# A minibinder against a RelE/ParE family toxin

The binder covers a patch of β-strands, a short stretch at the start of a helix, and the adjoining loops on a type II toxin-antitoxin system RelE/ParE family toxin from Sphingomonadaceae. Hydrophobic side chains line this surface, with polar and charged ones around them. All structures and effects described here come from computation, and none has been tested by experiment.

Target sequence: MSSAWTLEFTPRARKQLRKLNPQVSERIVRTLRRDMDAGINPRDTWDPLVGQLTGLWKYRIGDYRAIACVEDDRIVVVVIDVDHRSKVYR

Starting binder, 73 residues: DEEEEEFKASEARTARIYRRWIKRMLRNSGIEIPIKLKSLKSYERLFFFILRKIASGDTEDLEEDVEKFLAEQ

A model of the two together, with the target as the first chain:
């Protein structure tokens, strides 16, 4: 049985999801969990950030974007931000 | 080395994740500053403060900005 990656959400990310339309947030979570349940290495499906942000990852779900850290030693993806793609970090 | 006694186990893990990535972003920017904060919220605020500065290209005074942030905690 292959290693299974765990998907975690920070308190901030959970709060962001609770504020979205429930259909949207359910779709986001289901999409992210589907890849984890399939045993896919997140580095094969998430897009890396670059430059000074090297080591962080992004994933597009429709009009939304998730930002995450990947923790190889714990086999975990930690989602730290979920927001609409049009927003600029502040 | 004092840690927040109020941290739950899961929050302590999340705070350590933020701390590690804060250090990585700073190191990738040529900055080495000791990072020790007392709460998950403080680590989260600092993480996104730095992330936003880098993403917007506002990094000319990044080390000073981080030092000011830490002094205000």
């Amino acid at each position: 049985m292959s290693s299974a990656w765990t998907l975690e959400f920070t308190p901030r990310a959970r709060k962001q999801l609770r504020k979205l339309n429930p259909q949207v947030s359910e779709r986001i979570v289901r999409t992210l969990r589907r890849d984890m349940d399939a045993g896919i290495n997140p580095r094969d499906t998430w897009d890396p950030l670059v430059g000074q942000l090297t080591g962080l990852w992004k994933y597009r779900i429709g009009d939304y974007r998730a930002i995450a850290c990947v923790e190889d030693d714990r086999i975990v993806v930690v989602v730290i931000d979920v927001d609409h793609r049009s927003k600029v970090y502040r | 080395d004092e840690e927040e006694e109020e941290f739950k186990a899961s929050e302590a893990r999340t705070a350590r994740i933020y701390r590690r990535w804060i250090k990585r972003m700073l190191r990738n920017s040529g900055i080495e500053i000791p990072i020790k904060l007392k709460s998950l919220k403080s680590y989260e605020r600092l993480f996104f403060f730095i992330l936003r500065k880098i993403a917007s290209g506002d990094t000319e005074d990044l080390e000073e900005d981080v030092e000011k942030f830490l002094a205000e905690q």

At the start, binder helix 1 runs from target Glu8 and Thr10, across Val78 and Leu56, to the loop bearing Gln52 and Leu53. Helix 2 lies against target Pro11, Arg12, Ile80 and that same loop. Each trial makes substitutions in the parent, the best design so far, and is compared with it.

## Helix 1 across the strands and the Gln52 loop

Trial 1, Thr14Phe + Asn28Arg, is predicted to be beneficial. Binder Thr14 packs only against target Thr10, whereas the phenyl ring also covers Pro11 and Val78. Binder Arg28 keeps the hydrogen bond that Asn28 makes to the target's Gln52 backbone and extends its packing and backbone bonding to Thr54. Both longer side chains reach more surface, so either may contribute. This design becomes the parent.

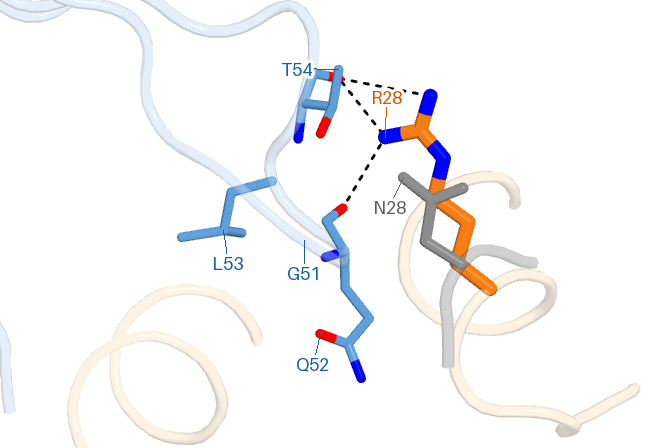
Asn28Arg beside target Gln52, Leu53 and Thr54, with the old side chain in gray, the new one in orange and target residues in blue. The close-ups each come from a single predicted structure, whose polar contacts are dashed; the description keeps to bonds found in a majority of the models.

With Phe14Val + Tyr18Phe in trial 2, the modelled interface deteriorates sharply. Binder Val14 retains target Thr10 but no longer reaches Pro11 or Val78. Phe18 settles against target Thr10 and Ile80, which Tyr18 only grazes. The smaller side chain at 14 and the missing hydroxyl at 18 are both possible causes, and neither is kept.

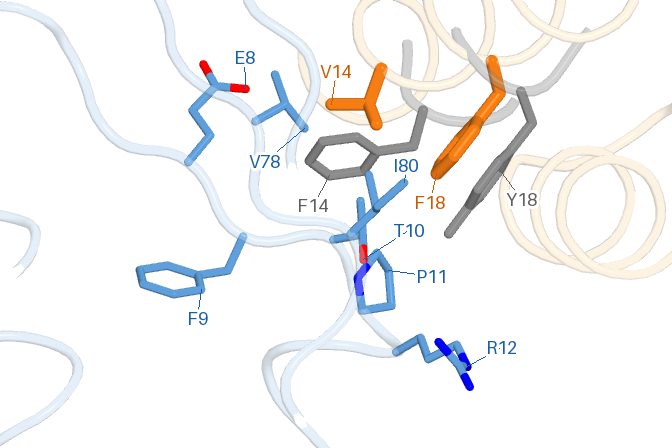
Phe14Val + Tyr18Phe with target Thr10, Pro11, Val78 and Ile80.

Trial 3 tests Met25Val + Arg28Lys and comes out neutral in the prediction. Binder Val25 gives up the methionine's packing on target Leu53, and Lys28 holds none of the arginine's loop contacts. New contacts may compensate, including a hydrogen bond from binder Ser29 to target Gln52 and packing of binder Phe47 on target Leu56. The parent stays.

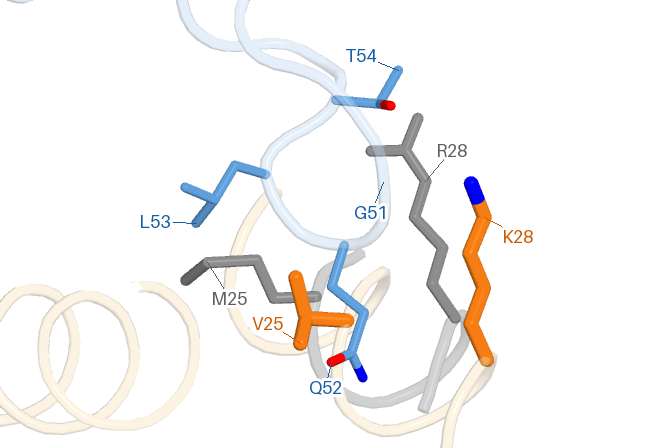
Met25Val + Arg28Lys along the target loop from Gly51 to Thr54.

In trial 4, Asp1Gln + Trp21Asn gives a predicted gain. Binder position 1 has no stable target contact in either form. Binder Trp21 lies on target Thr54, Gly55, Leu56 and Cys69, while Asn21 only brushes this patch. Elsewhere, binder Arg13 gains a salt bridge to target Glu71 and Phe47 packs on target Leu56, although Arg28 loses its bonds to the target's Gln52 and Thr54 backbone. Removing the bulky indole may let the helices seat differently. Both substitutions enter the parent.

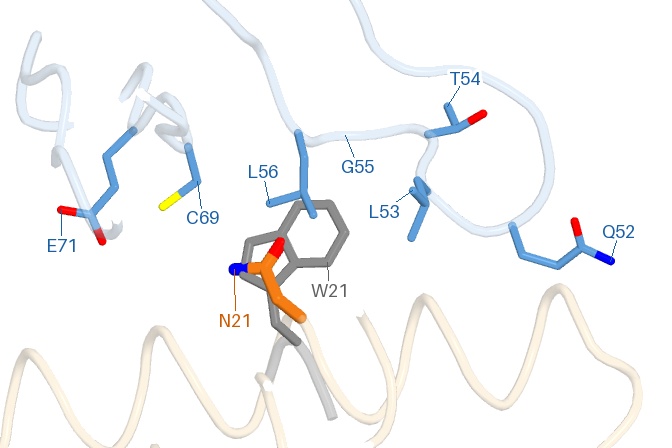
Trp21Asn facing target Thr54, Gly55, Leu56 and Cys69.

Phe14Leu + Arg28Asn, trial 5, ranks level with the parent and is not adopted. Binder Leu14 keeps target Pro11 but leaves Thr10 and Val78. Asn28 bonds to the target backbone at Gln52, where the parent's Arg28 uses Gly51, and binder Ser29 adds a hydrogen bond to Gln52. The loop seems to accept more than one arrangement of polar partners.

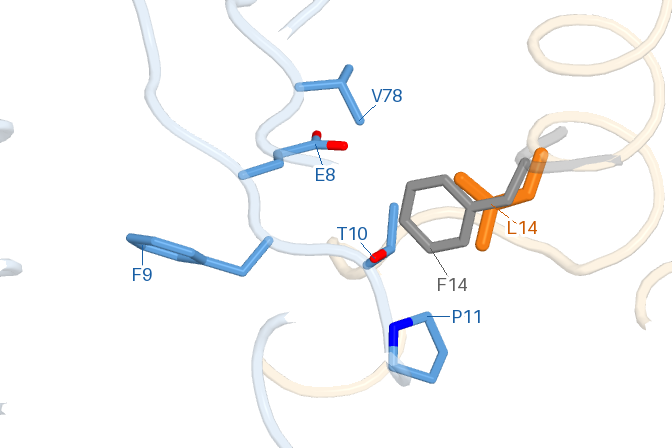
Phe14Leu near target Thr10, Pro11 and Val78.

## Where both helices meet the target

Trial 6 combines Tyr18Phe + Ser29Thr + Ala55Ser and ranks lower. Binder Phe18 adds target Thr10 to the tyrosine's contact with Ile80, Thr29 rests more fully on target Gln52, and Ser55 reaches target Tyr89. These added contacts do not explain the loss. Removal of the Tyr18 hydroxyl is shared with trial 2, making it a suspect, though it is isolated in neither. The parent is retained.

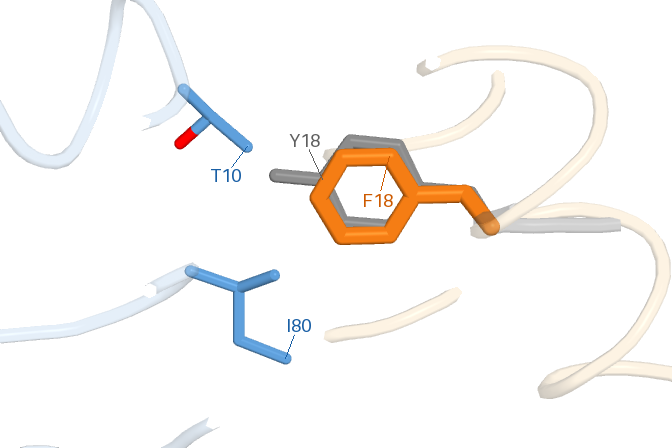
Tyr18Phe next to target Thr10 and Ile80.

For trial 7, Met25Phe + Ile54His, the prediction is deleterious. Binder Phe25 reaches target Leu56 as well as Leu53, and His54 keeps the isoleucine's partners, target Gln52 and Leu53. Binder Arg28 even recovers its earlier backbone bonds. The cost may lie in fitting a rigid ring at 25, or in placing a polar imidazole against a leucine. The pair is dropped.

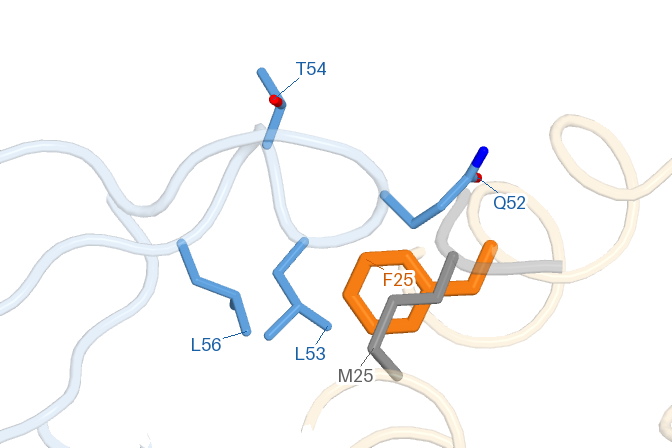
Met25Phe with target Leu53 and Leu56.

A large predicted loss follows Phe14Gln + Ile54Val in trial 8, leaving the parent in place. Binder Gln14 hydrogen-bonds to target Glu8 and still touches Thr10 and Val78, but leaves Pro11. Binder Arg13 loses its salt bridge to target Glu71. Val54 meets the same loop residues as Ile54 with one carbon fewer. Both substitutions remove nonpolar surface, for which the new hydrogen bond appears a poor exchange.

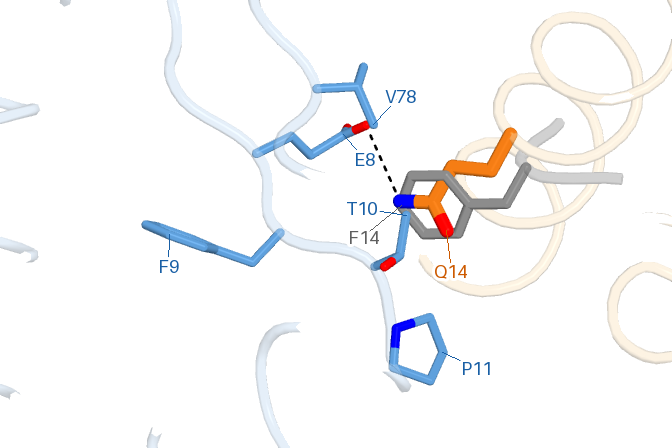
Phe14Gln among target Glu8, Thr10, Pro11 and Val78.

Trial 9, Phe14Tyr + Arg28Met + Glu44Pro, ranks far lower and is discarded. The variant cannot be placed reliably on the target, so its contacts are unknown. In the parent, these binder positions touch the target's Pro11 patch, Gln52 loop and Arg12, respectively. Proline lacks the backbone NH that a helix needs, so disruption of helix 2 is a plausible cause.

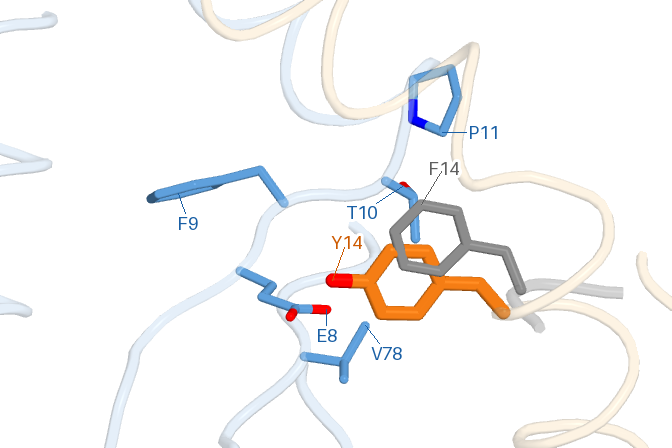
Phe14Tyr near target Thr10, Pro11 and Val78, with the variant laid onto the parent's pose.

Glu44Val + Ile54Thr in trial 10 is predicted to be strongly deleterious and is also set aside. Binder Val44 largely withdraws from target Arg12 and removes a negative charge beside it. Binder Thr54 still meets target Gln52 and Leu53, but binder Met25 loses Leu53. A smaller, more polar side chain at 54 may leave this leucine poorly covered, though the change at 44 could matter as much.

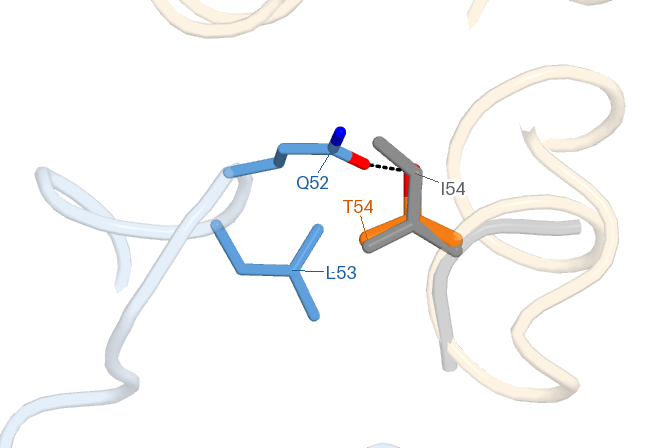
Ile54Thr against target Gln52 and Leu53.

## Around target Pro11, Arg12 and Ile80

In trial 11, Arg28Pro + Glu44Lys + Phe48Met ranks far below the parent, which stands. No dependable binding pose emerges. Proline at binder position 28 could distort helix 1, and Lys44 puts a positive charge where the glutamate lies against target Arg12. Met48 replaces a ring that covers target Arg12, Ile80 and Asp81. Their separate effects cannot be resolved here.

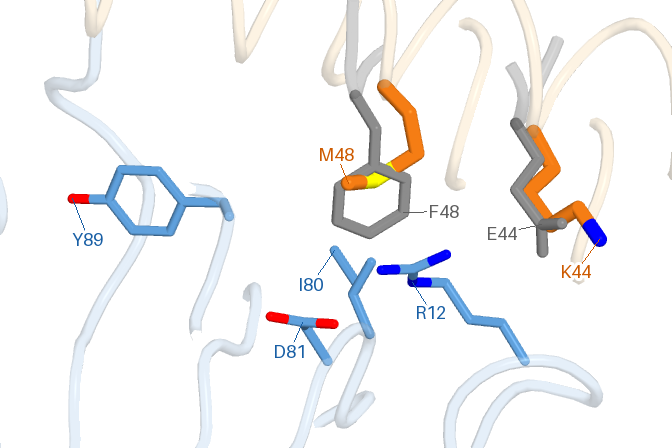
Glu44Lys + Phe48Met with target Arg12, Ile80 and Asp81.

Trial 12, Phe14Leu + Phe48Met, is predicted to be neutral and is not carried forward. Binder Leu14 only skims target Glu8, Pro11 and Val78. Met48 keeps target Arg12 and Asp81 but releases Ile80, while binder Arg52 picks up target Tyr89. Neither ring appears indispensable, which points toward the proline or the charge reversal as the trouble in trial 11.

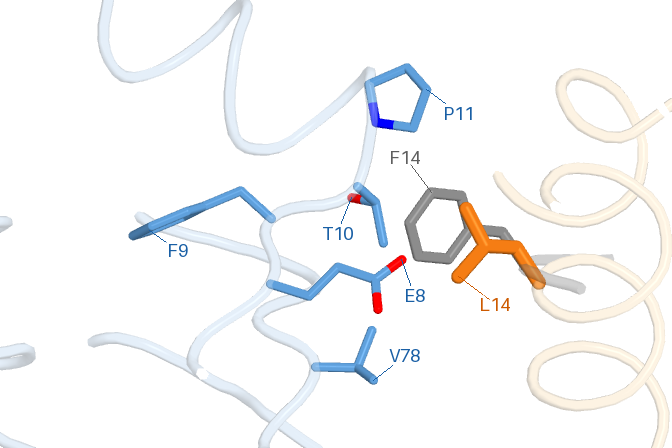
Phe14Leu beside target Glu8, Pro11 and Val78.

With Phe14Tyr + Leu51Glu, trial 13 shows no clear predicted change, so the parent remains. Binder Tyr14 preserves the phenylalanine's packing and adds a hydrogen bond to target Glu8. Glu51 loosens the leucine's contact with target Leu53, and binder Arg52 forms a salt bridge with target Asp81. Gains and losses may cancel. Since tyrosine fits here, it is unlikely to explain trial 9 by itself.

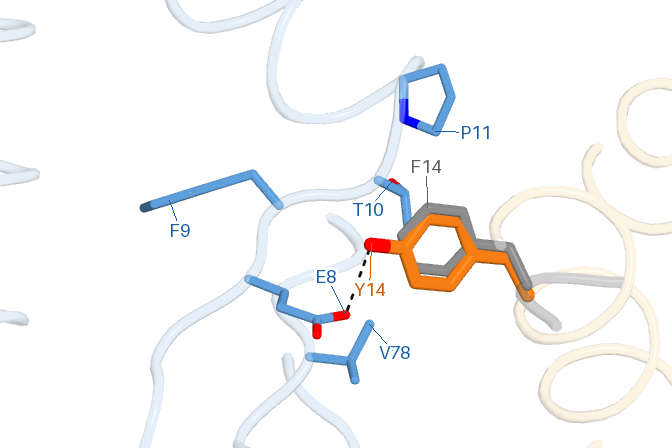
Phe14Tyr with target Glu8, Thr10, Pro11 and Val78.

Trial 14 introduces Phe48Ala + Arg52Glu + Leu70Ile, and the modelled interface improves. Binder Ala48 gives up the ring's packing on target Ile80 and Asp81 and scarcely reaches Arg12. Binder Tyr18 now hydrogen-bonds to target Thr10 and the Ile80 backbone, suggesting that the smaller neighbor lets it settle in. Glu52 lightly contacts target Lys87, a compatible charge, where Arg52 has no steady partner. Position 70 stays off the interface. All three substitutions pass into the parent, with no single one shown to be responsible.

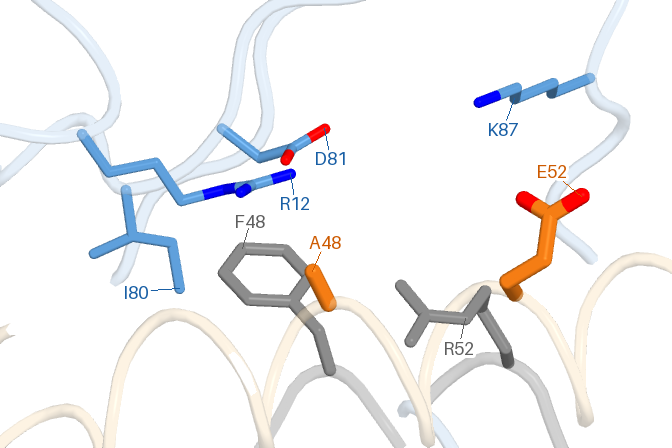
Phe48Ala + Arg52Glu near target Arg12, Ile80, Asp81 and Lys87.

Tyr18Glu + Ser56Ala + Glu60Lys, trial 15, brings a large predicted loss and is not kept. The model finds no trustworthy placement for this binder. Of the replaced residues, only Tyr18 engages the target in the parent, through packing and hydrogen bonds at Thr10 and Ile80. Glutamate has no ring to pack there and normally cannot donate a hydrogen bond.

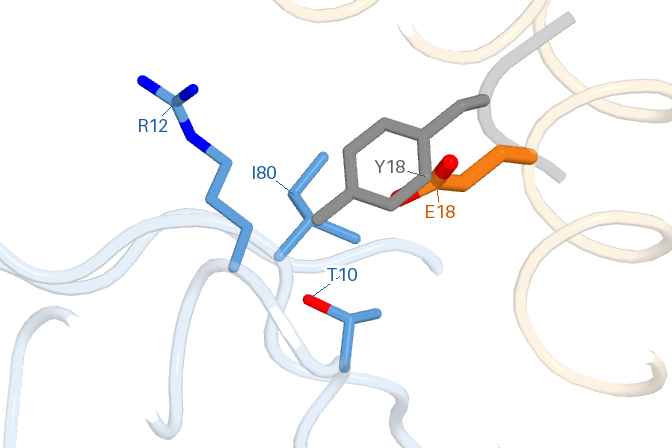
Tyr18Glu with target Thr10, Arg12 and Ile80.

Trial 16 repeats Tyr18Glu + Ser56Ala alone and again ranks far below the parent, so Glu60Lys is not needed for the loss. Binder Glu18 just grazes target Thr10, without the tyrosine's hydrogen bonds or its contact with Ile80. Binder Leu40 and Leu51 also lose target Pro11 and Ile67, respectively. Since position 56 stays clear of the target, losing Tyr18 is the likelier cause. Neither substitution is adopted.

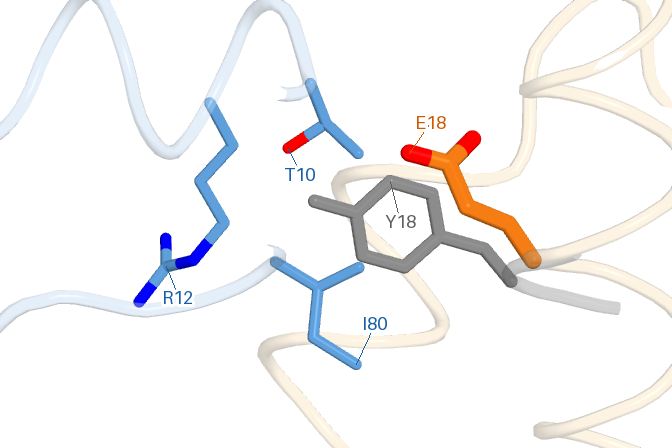
Tyr18Glu shown against target Thr10 and Ile80.

## The binder's outer surface and the target's charged rim

Trial 17, Lys41Glu + Glu60Lys, is neutral by prediction and leaves the parent unchanged. Neither binder position makes a lasting target contact before or after. The two reversals also preserve net charge, which may help explain why the exchange is tolerated.

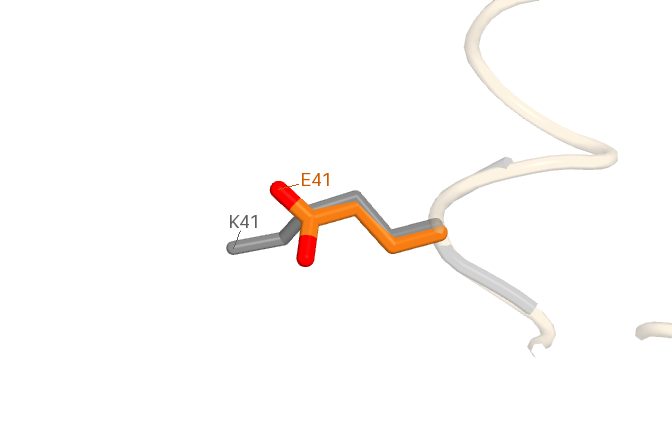
Lys41Glu, with no target residue close enough to be drawn.

In trial 18, Arg13Tyr + Arg20Asp makes the modelled interface deteriorate severely. Binder Arg13 forms salt bridges with target Glu8 and Glu71, despite the like charge of nearby Arg74. Tyr13 hydrogen-bonds to target Glu8 and Arg74 but offers no charge pairing. Asp20 loses the arginine's slight contact with target Glu71, and binder Ile17 shifts from target Val78 to Glu71. Replacing positive charges with a neutral and a negative one probably suits this acidic patch poorly. The pair is not kept.

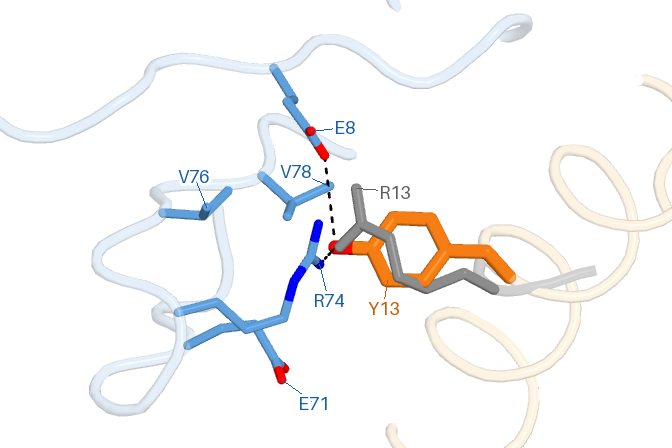
Arg13Tyr among target Glu8, Glu71 and Arg74.

## What this target wants from a binder

The best design is the one from trial 14, carrying Asp1Gln + Thr14Phe + Trp21Asn + Asn28Arg + Phe48Ala + Arg52Glu + Leu70Ile. It ranks far higher than the start, and its interface is predicted with confidence.

Final sequence: QEEEEEFKASEARFARIYRRNIKRMLRRSGIEIPIKLKSLKSYERLFAFILEKIASGDTEDLEEDVEKFIAEQ

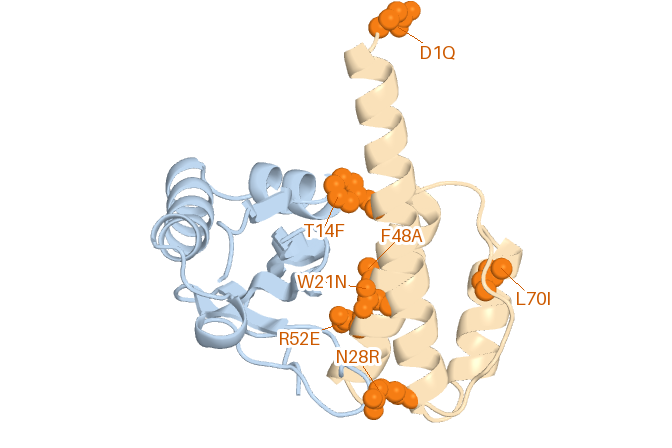
The whole final complex, with the target in pale blue, the binder in pale orange and side chains that differ from the start as orange spheres.

On helix 1, the predictions favor arginine at binder position 13, pairing with target Glu8 and Glu71, and a sizeable hydrophobic or aromatic side chain at 14, over target Thr10, Pro11 and Val78. Phenylalanine is retained there, and variants with leucine or tyrosine can match it. At 18 they favor tyrosine, which both packs and hydrogen-bonds at target Thr10 and Ile80. Position 28 accepts arginine, asparagine or lysine in the combinations tried.

On helix 2, they favor glutamate at binder position 44, beside target Arg12, and isoleucine at 54, against target Gln52 and Leu53. Binder Ile17 on target Val78 and Phe47 on target Leu56 and Ile80 supply further hydrophobic packing, though neither is varied. Bulk is not always preferred, since the designs that replace binder Trp21 and Phe48 with small residues rank higher.

Because substitutions come in groups, the cautions are inferences too. The predictions argue against proline in either contacting helix, valine or glutamine at 14, replacing Tyr18, smaller or polar residues at 54, and removing the charges that complement target Glu8, Glu71 and Arg12.